# Reading a Helical Minibinder against a Peptidylprolyl Isomerase

The target is a peptidylprolyl isomerase from *Aphanomyces*, and the sequence shown may be only one domain of it. Enzymes of this family help proteins fold by switching the shape of the peptide bond before proline.

Target sequence: MSERMAAAKDESFVAVKVQLAARWKDMGNASFKAKEFRRAMAHYEQGLRLLEVPPSCTYSPDELASVGPVAATLHVNIAACLLNGATFQNRACVDHCTKAIQYDPLNVKARYRRSQAYMKDKEFTLAKQDLADALRMDPSNGTLRACIVILVVNTL

The site combines helices and loops. F13, V16, L20, W24, M27 and L50 offer greasy surface, K17, R23 and R49 carry positive charge, and the loop from E52 to C57 includes P54 and P55. The binder is a 72-residue minibinder that meets this site mainly through its first and third helices.

Starting binder: MKRSLSDEEFEQLIDALEEMAKSEAAKKSAKEVREMFEEAKKSGAGYEELYEKASRALLKALKSLVKELEEA

Predicted complex (target, then binder):
């Protein structure tokens, strides 16, 4: 594996951004447990703002490895807030789950929550695909298996 | 080698530092970093040196902010 790429400044700034974003995530989680979904979402959004790069910039692969897990979690947690506390925000939920998958392609929760939003929009083919992908990543997950069965039976 | 922030990335982080700073010490540090960045942007021949100084100050201020938030 590459040694320390001497990414001194980039890794230091990226590490600080990840640490601050994780702090906002923790604050959001506390609000989420208190069922204050709008407050939780605001905290998660602050974390994402720190991780955003200008349109003219992109993260390198090494930077994405550092940022991706926390960014994906923030997006998934916002999607959970939208599903629990917001009315008729399925498009926003889908968009956040899609961003989480871009950051973390193996994110089972993101695919599961996106399937929930797709089912509310009656996009059953897309919901089935997300559930199937999630189950391939977590084959022993009874919740995913039950969801697929219910969806298939109800869309015959 | 060194991977410098773009001006846009620098601005984004300075904005975050200013927004998140709550203590008077953190607010003072944020102001000083902003002033260093603006000076570097106005400099012609000294731009790289001033930008490097501003970058080090920004990183130090962000690390101090992380510590303050952990104690809160």

No laboratory test stands behind these notes: the structures, and every effect on binding, come from a structure prediction model. Each trial is compared with the working design, the best one so far.

## Trial 1: Q to R at position 12

Position 12 is in the binder's first helix. In the starting design, the Q12 side chain hydrogen-bonds to the backbone of the target's R49.

Q to R at position 12: binding is predicted to improve greatly over the working design, so the mutation is carried forward. R12 forms a salt bridge with the target's E52, hydrogen-bonds to that residue's backbone and packs on R49, despite the like charge there. Elsewhere, the binder's S6 now touches P54, and the backbone of its R3 hydrogen-bonds to D10. The likely reason is charge: arginine can pair with E52, and neutral glutamine cannot.

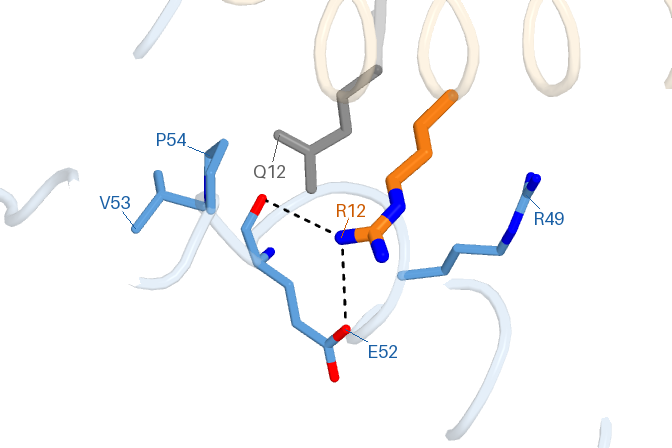
Q to R at position 12, with the old side chain in gray, the new one in orange, and the target's R49, E52, V53 and P54 in blue. Each close-up shows one of several predicted models, with close polar atoms joined by dashes; some don't hold up in repeat predictions, and the text doesn't count them.

## Trial 2: R to H at position 12

The same position again. R12 now holds E52 by a salt bridge and a hydrogen bond to its backbone, and lies against R49.

The likely effect of R to H at position 12 is that predicted binding gets weaker, so the working design keeps R12. H12 hydrogen-bonds to R49 and packs on it, but both links to E52 are gone and the pose shifts. Histidine is shorter and mostly uncharged, which probably costs it the pairing with E52.

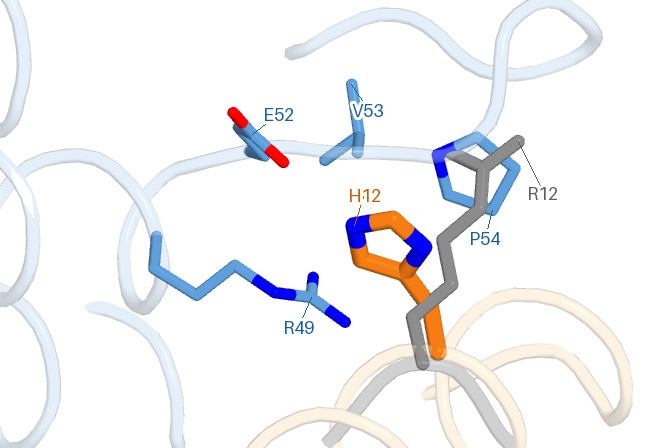
R to H at position 12, with the old binder laid onto the new pose, near the target's R49, E52, V53 and P54.

## Trial 3: L to M at position 58

Position 58 is in the third helix, where L58 packs on the target's F13.

Basically, L to M at position 58 pushes predicted binding downward, and the mutation is dropped. M58 still packs on F13, so the local contact does not explain the result. The losses lie elsewhere: R3's backbone hydrogen bond to D10 and S6's contact with P54. They may contribute, but the model does not show how.

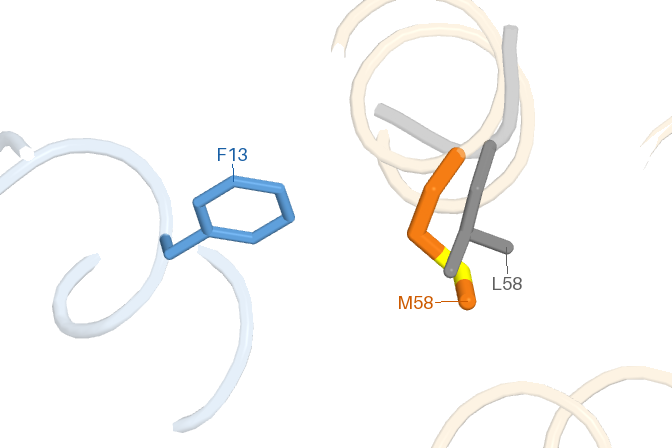
L to M at position 58, beside the target's F13.

## Trial 4: M to K at position 1

Position 1 is the loose start of the chain. M1 rests against the target's D62, away from the main site.

With M to K at position 1, the predicted hold of the binder on the target is about unchanged, and the working design stays as it is. K1 makes no steady contact with the target. A flexible chain end probably contributes little, whichever residue it carries.

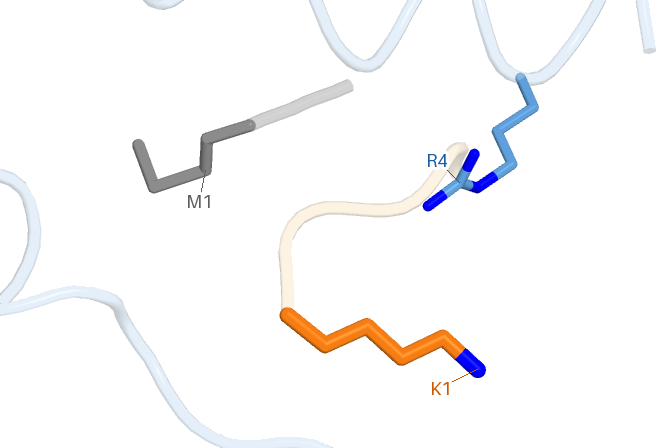
M to K at position 1, with the old binder laid onto the new pose and the target's R4 drawn.

## Trial 5: A to P at position 16

Position 16 is inside the first helix, where the small A16 packs on the target's L50.

When you put A to P at position 16 into the binder, predicted affinity for the target falls sharply, and the mutation is rejected. P16 still touches L50, yet contacts made by R3, S6 and E9 disappear, including a salt bridge from E9 to the target's K17. Proline fits poorly inside a helix, so the likely damage is to the binder's own shape.

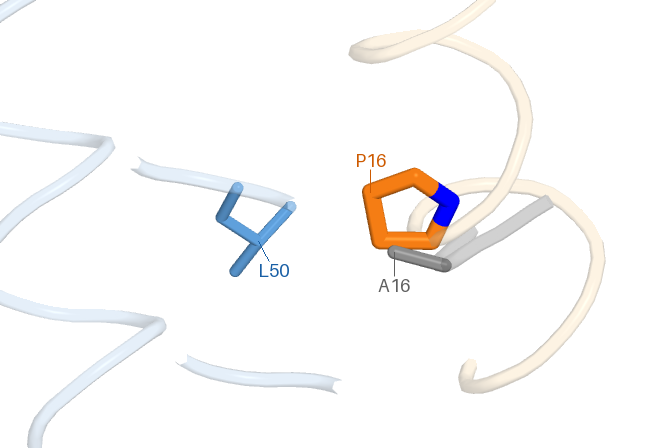
A to P at position 16, beside the target's L50.

## Trial 6: M to Q at position 20

Position 20 is further along the first helix. M20 packs on the target's L20, R23 and W24.

M to Q at position 20: binding is predicted to improve over the working design, and the mutation is carried forward. The pose shifts. Q20 hydrogen-bonds to W24, to Q46 and to Q46's backbone, and also packs on L50. The binder's E8 gains a hydrogen bond to S56, its E9 reaches C57 and R12 touches P54, while the earlier contacts of R3 and S6 are lost. A polar amide probably suits the neighborhood of Q46 better than a greasy side chain.

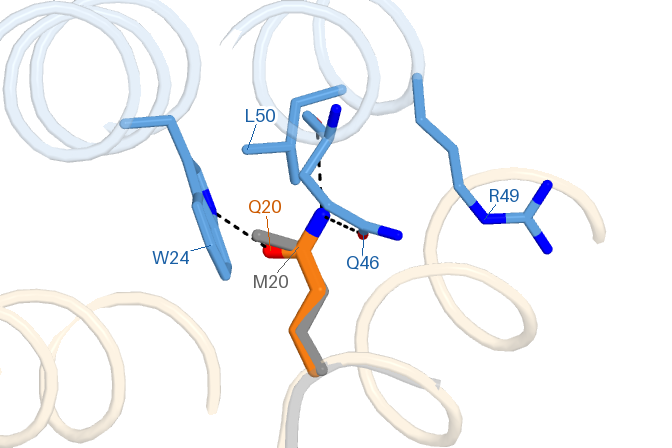
M to Q at position 20, with the old binder laid onto the new pose, near the target's W24, Q46, R49 and L50.

## Trial 7: E to L at position 9

Position 9 is near the start of the first helix. E9 packs on the target's P54 and C57.

The likely effect of E to L at position 9 is that predicted binding gets much weaker, so E9 stays. The model no longer places the binder with any confidence, which leaves no new contacts to read. Leucine could also pack on a proline, so the old contacts do not explain the size of the drop.

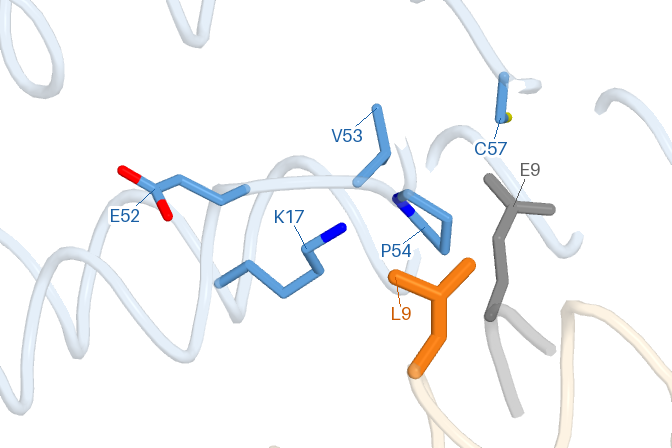
E to L at position 9, near the target's K17, E52, V53, P54 and C57.

## Trial 8: R to K at position 12

In the working design, R12 forms a salt bridge with the target's E52, hydrogen-bonds to its backbone, and packs on E52, V53 and P54.

Basically, R to K at position 12 pushes predicted binding far downward, and R12 is kept. K12 retains the salt bridge but loses the rest. The pose also shifts: E8 and E9 give up contacts with P54, S56 and C57, while E9 pairs with K17 and L13 packs on F13. Positive charge alone is evidently not enough in the model, and the disturbed loop contacts may matter as much as the residue itself.

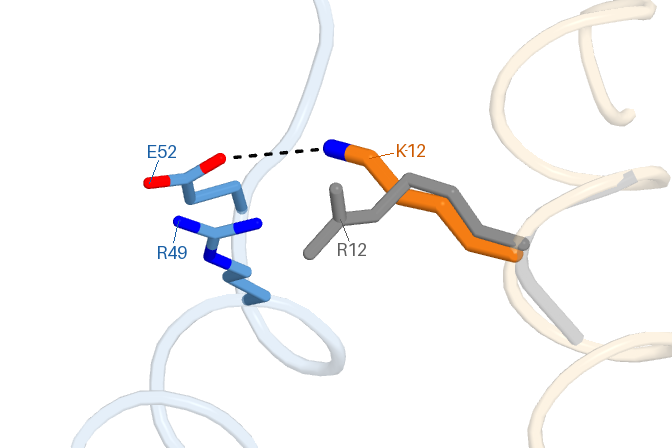
R to K at position 12, with the old binder laid onto the new pose, near the target's R49 and E52.

## Trial 9: L to D at position 58

Back to the third helix, where L58 packs on the target's F13.

With L to D at position 58, the predicted hold of the binder on the target loosens greatly, and the mutation is rejected. No reliable placement emerges from the model. A charged side chain against an aromatic ring is a poor match, which probably explains much of the loss.

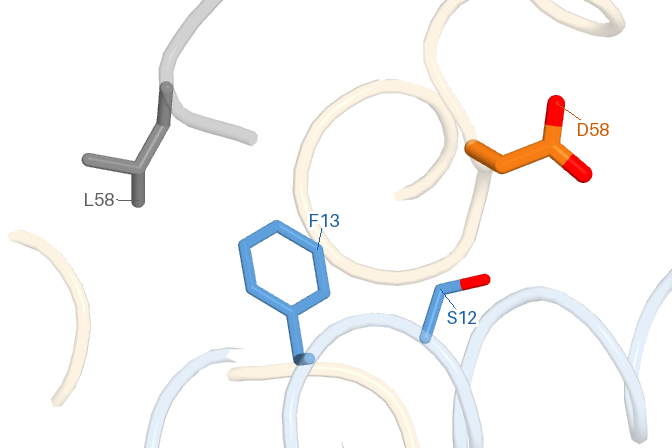
L to D at position 58, with the variant laid onto the earlier design's pose, near the target's S12 and F13.

## Trial 10: E to V at position 19

Position 19 is in the first helix. E19 forms a salt bridge with the target's R49, packs on it and hydrogen-bonds to Q46.

When you put E to V at position 19 into the binder, predicted affinity for the target roughly holds, and the working design keeps E19. V19 only grazes Q46 and R49, and E8 loses its hydrogen bond to S56. The salt bridge may add little overall, perhaps because charged groups give up contact with water to pair.

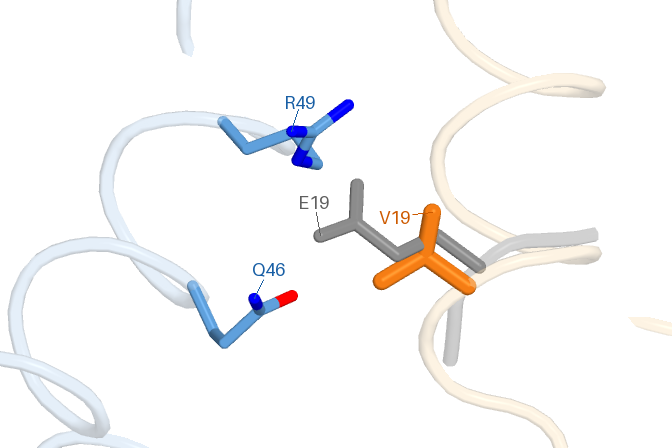
E to V at position 19, near the target's Q46 and R49.

## Trial 11: L to I at position 62

Position 62 is in the third helix, where L62 packs on the target's F13 and L20.

L to I at position 62: binding is predicted to deteriorate badly versus the working design, so L62 stays. The model gives no dependable pose. Isoleucine is just as greasy and the same size, but it branches closer to the backbone, so shape is the likelier problem.

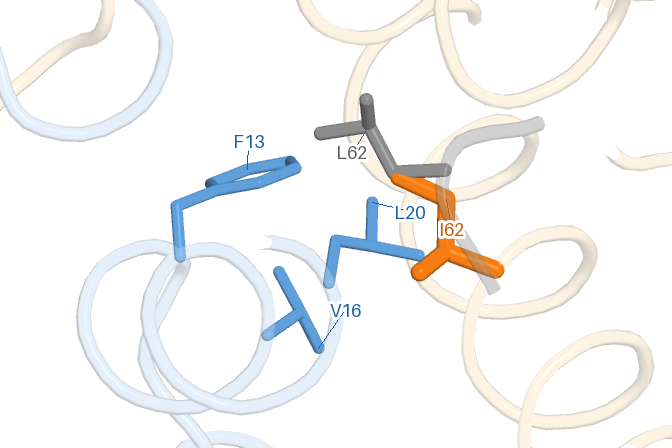
L to I at position 62, near the target's F13, V16 and L20.

## Trial 12: V to L at position 66

Position 66 lies one helical turn further on. V66 packs on the target's Q19 and L20.

The likely effect of V to L at position 66 is that predicted binding gets stronger, and the mutation is carried forward. L66 touches the same two residues. Its larger greasy side chain probably covers more of L20.

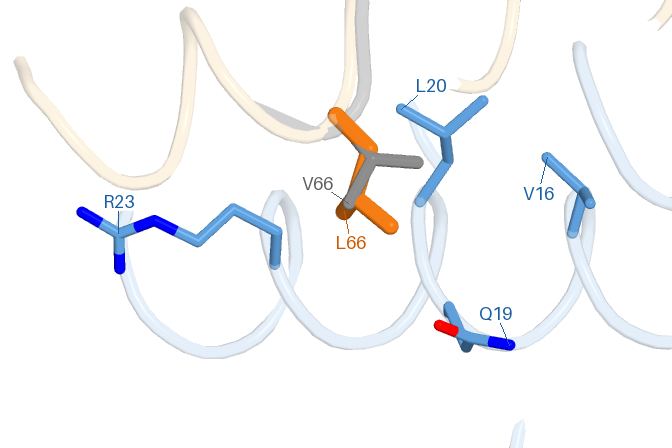
V to L at position 66, near the target's V16, Q19, L20 and R23.

## Trial 13: R to S at position 12

In the updated working design, R12 packs only on the target's P54; its links to E52 are no longer seen.

Basically, R to S at position 12 pushes predicted binding nowhere much, and R12 remains. S12 merely grazes R49 and E52, while E9 loses its contact with P54 and A16 its contact with R49. With R12 doing so little in this pose, a small side chain probably has little to give up.

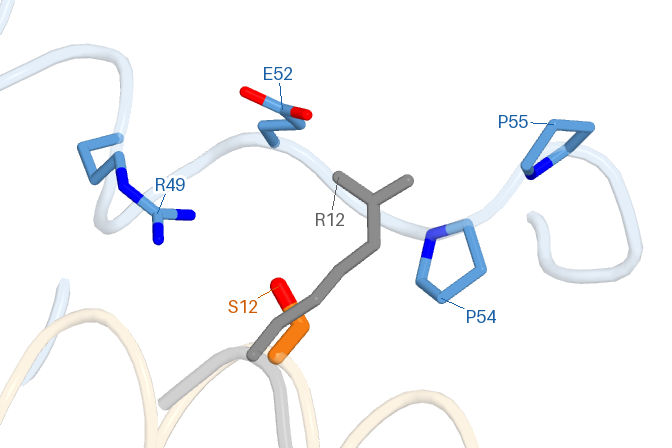
R to S at position 12, near the target's R49, E52, P54 and P55.

## Trial 14: A to V at position 16

A16 now packs on the target's R49.

With A to V at position 16, the predicted hold of the binder on the target loosens, and A16 is kept. V16 touches both R49 and L50, and E9 gains a salt bridge with K17. In exchange, E9 leaves C57, R12 leaves P54 and E19 leaves Q46. The added bulk probably pushes neighboring contacts out of place.

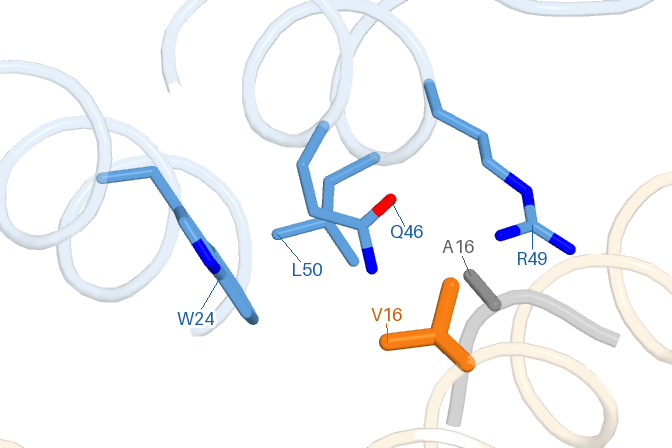
A to V at position 16, near the target's W24, Q46, R49 and L50.

## Trial 15: E to D at position 19

E19 still pairs with the target's R49, packs on it and hydrogen-bonds to Q46.

When you put E to D at position 19 into the binder, predicted affinity for the target stays about level, and the working design is unchanged. D19 keeps the salt bridge and the packing but loses Q46, and the binder's S55 loses F13. Aspartate has the same charge on a shorter side chain, which fits what is kept and what is lost.

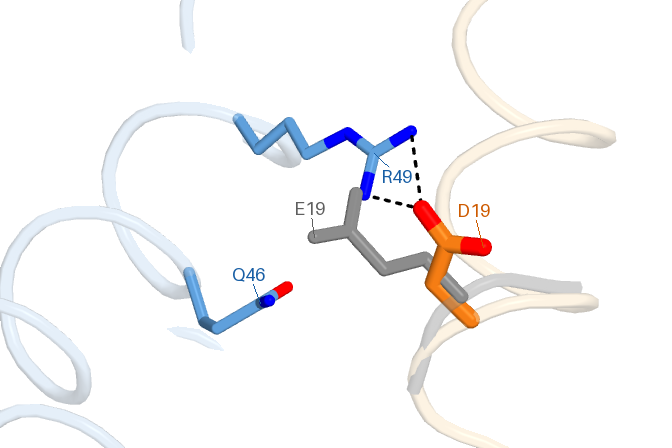
E to D at position 19, near the target's Q46 and R49.

## Trial 16: L to Q at position 66

L66, carried forward earlier, packs on the target's Q19 and L20.

L to Q at position 66: binding is predicted to deteriorate badly versus the working design, and L66 stays. Q66 touches only L20, and the binder's L62 loses its own contact there. A polar amide is probably a poor partner for this greasy patch.

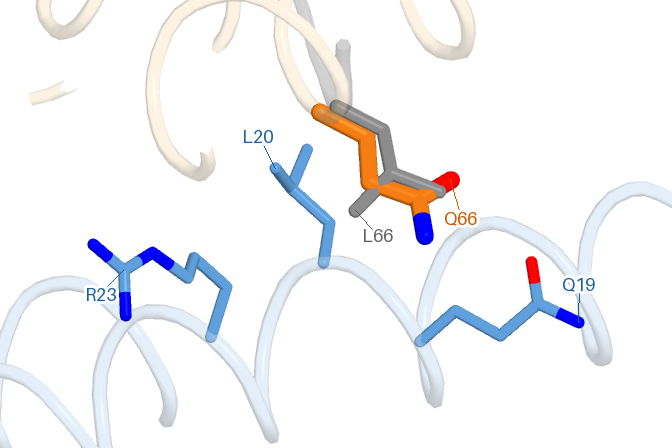
L to Q at position 66, near the target's Q19, L20 and R23.

## Trial 17: E to K at position 70

Position 70 is near the end of the third helix, where E70 just grazes the target's R23.

The likely effect of E to K at position 70 is that predicted binding gets much weaker, so E70 is kept. K70 also only grazes R23, but the pose shifts: E8 and R12 leave P54 and E9 leaves C57, while S6 gains P54 and E9 gains V53 and a salt bridge with K17. Losing a negative charge near R23 may be part of the cause.

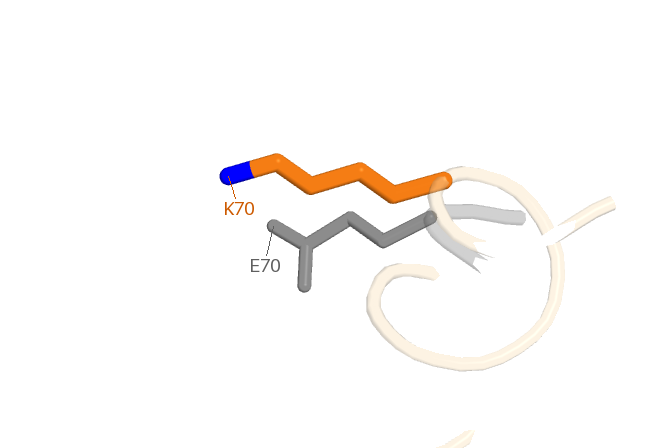
E to K at position 70, with the old binder laid onto the new pose and no target residue close enough to be drawn.

## Trial 18: E to H at position 70

The starting point is the same: E70 lightly touching the target's R23.

Basically, E to H at position 70 pushes predicted binding far downward, and E70 stays. H70 barely meets R23, and the shift in pose brings the same gains and losses as lysine did. Histidine also removes the negative charge, in keeping with the earlier inference, though such faint contact hardly explains so large a drop.

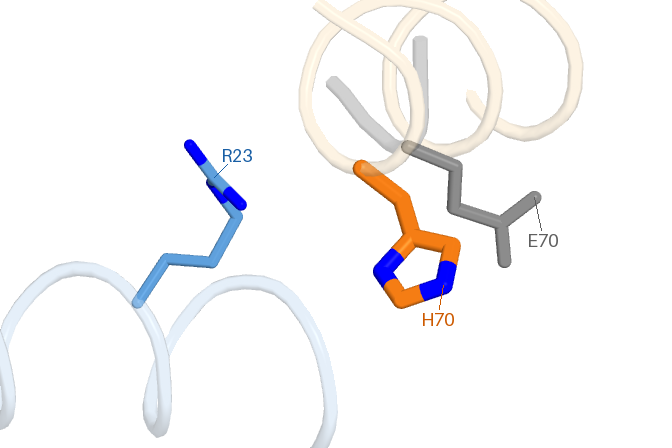
E to H at position 70, with the old binder laid onto the new pose, near the target's R23.

## Trial 19: L to F at position 59

Position 59 is in the third helix, where L59 packs on the target's F13 and V16.

With L to F at position 59, the predicted hold of the binder on the target is about unchanged, and L59 is kept. F59 holds both contacts and adds S12, while S55 loses F13. Both side chains are large and greasy, so either probably suits this surface.

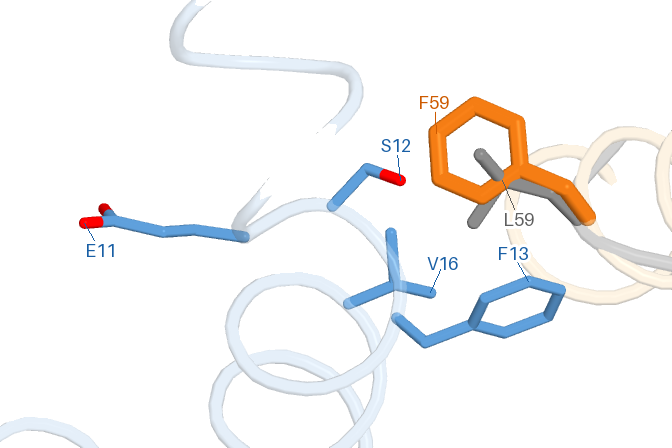
L to F at position 59, near the target's E11, S12, F13 and V16.

## The final design

The best design carries three mutations: Q to R at position 12, M to Q at position 20, and V to L at position 66. Its binding is predicted to be far stronger than the starting design's, and the model is confident of the interface.

Final binder: MKRSLSDEEFERLIDALEEQAKSEAAKKSAKEVREMFEEAKKSGAGYEELYEKASRALLKALKSLLKELEEA

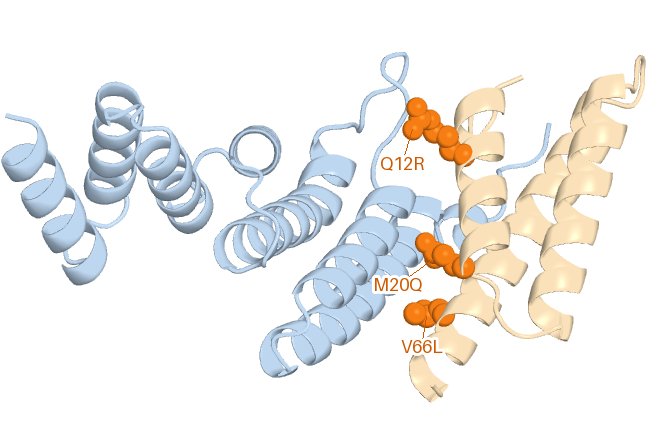
The whole final complex, with the target in pale blue, the binder in pale orange, and the side chains that differ from the start as orange spheres.

## What this target wants from a binder

The predictions favor a greasy stripe along the third helix, facing the target's F13, V16 and L20. Leucine is the best residue tried at positions 58, 62 and 66. Polar or charged replacements at 58 and 66 cost a great deal, and even greasy substitutes can fail, as methionine did at 58 and isoleucine at 62. Position 59 is more tolerant and accepts leucine or phenylalanine.

On the first helix, the predictions favor a polar amide at position 20, beside W24 and Q46, and a small alanine at position 16, where both valine and proline did worse. Glutamate is preferred at position 9, though its contacts do not show why. Position 19 is forgiving, since losing its salt bridge with R49 made little difference.

Position 12 depends on its surroundings. Arginine helped greatly at first, and histidine and lysine did worse in the designs where they were tried, yet serine matched arginine once positions 20 and 66 had changed. Near the end of the third helix, the predictions favor keeping glutamate at position 70, perhaps for its negative charge near R23. Several of the large losses came with a shifted pose, so a mutation here is best judged by the whole interface as well as by its own contacts.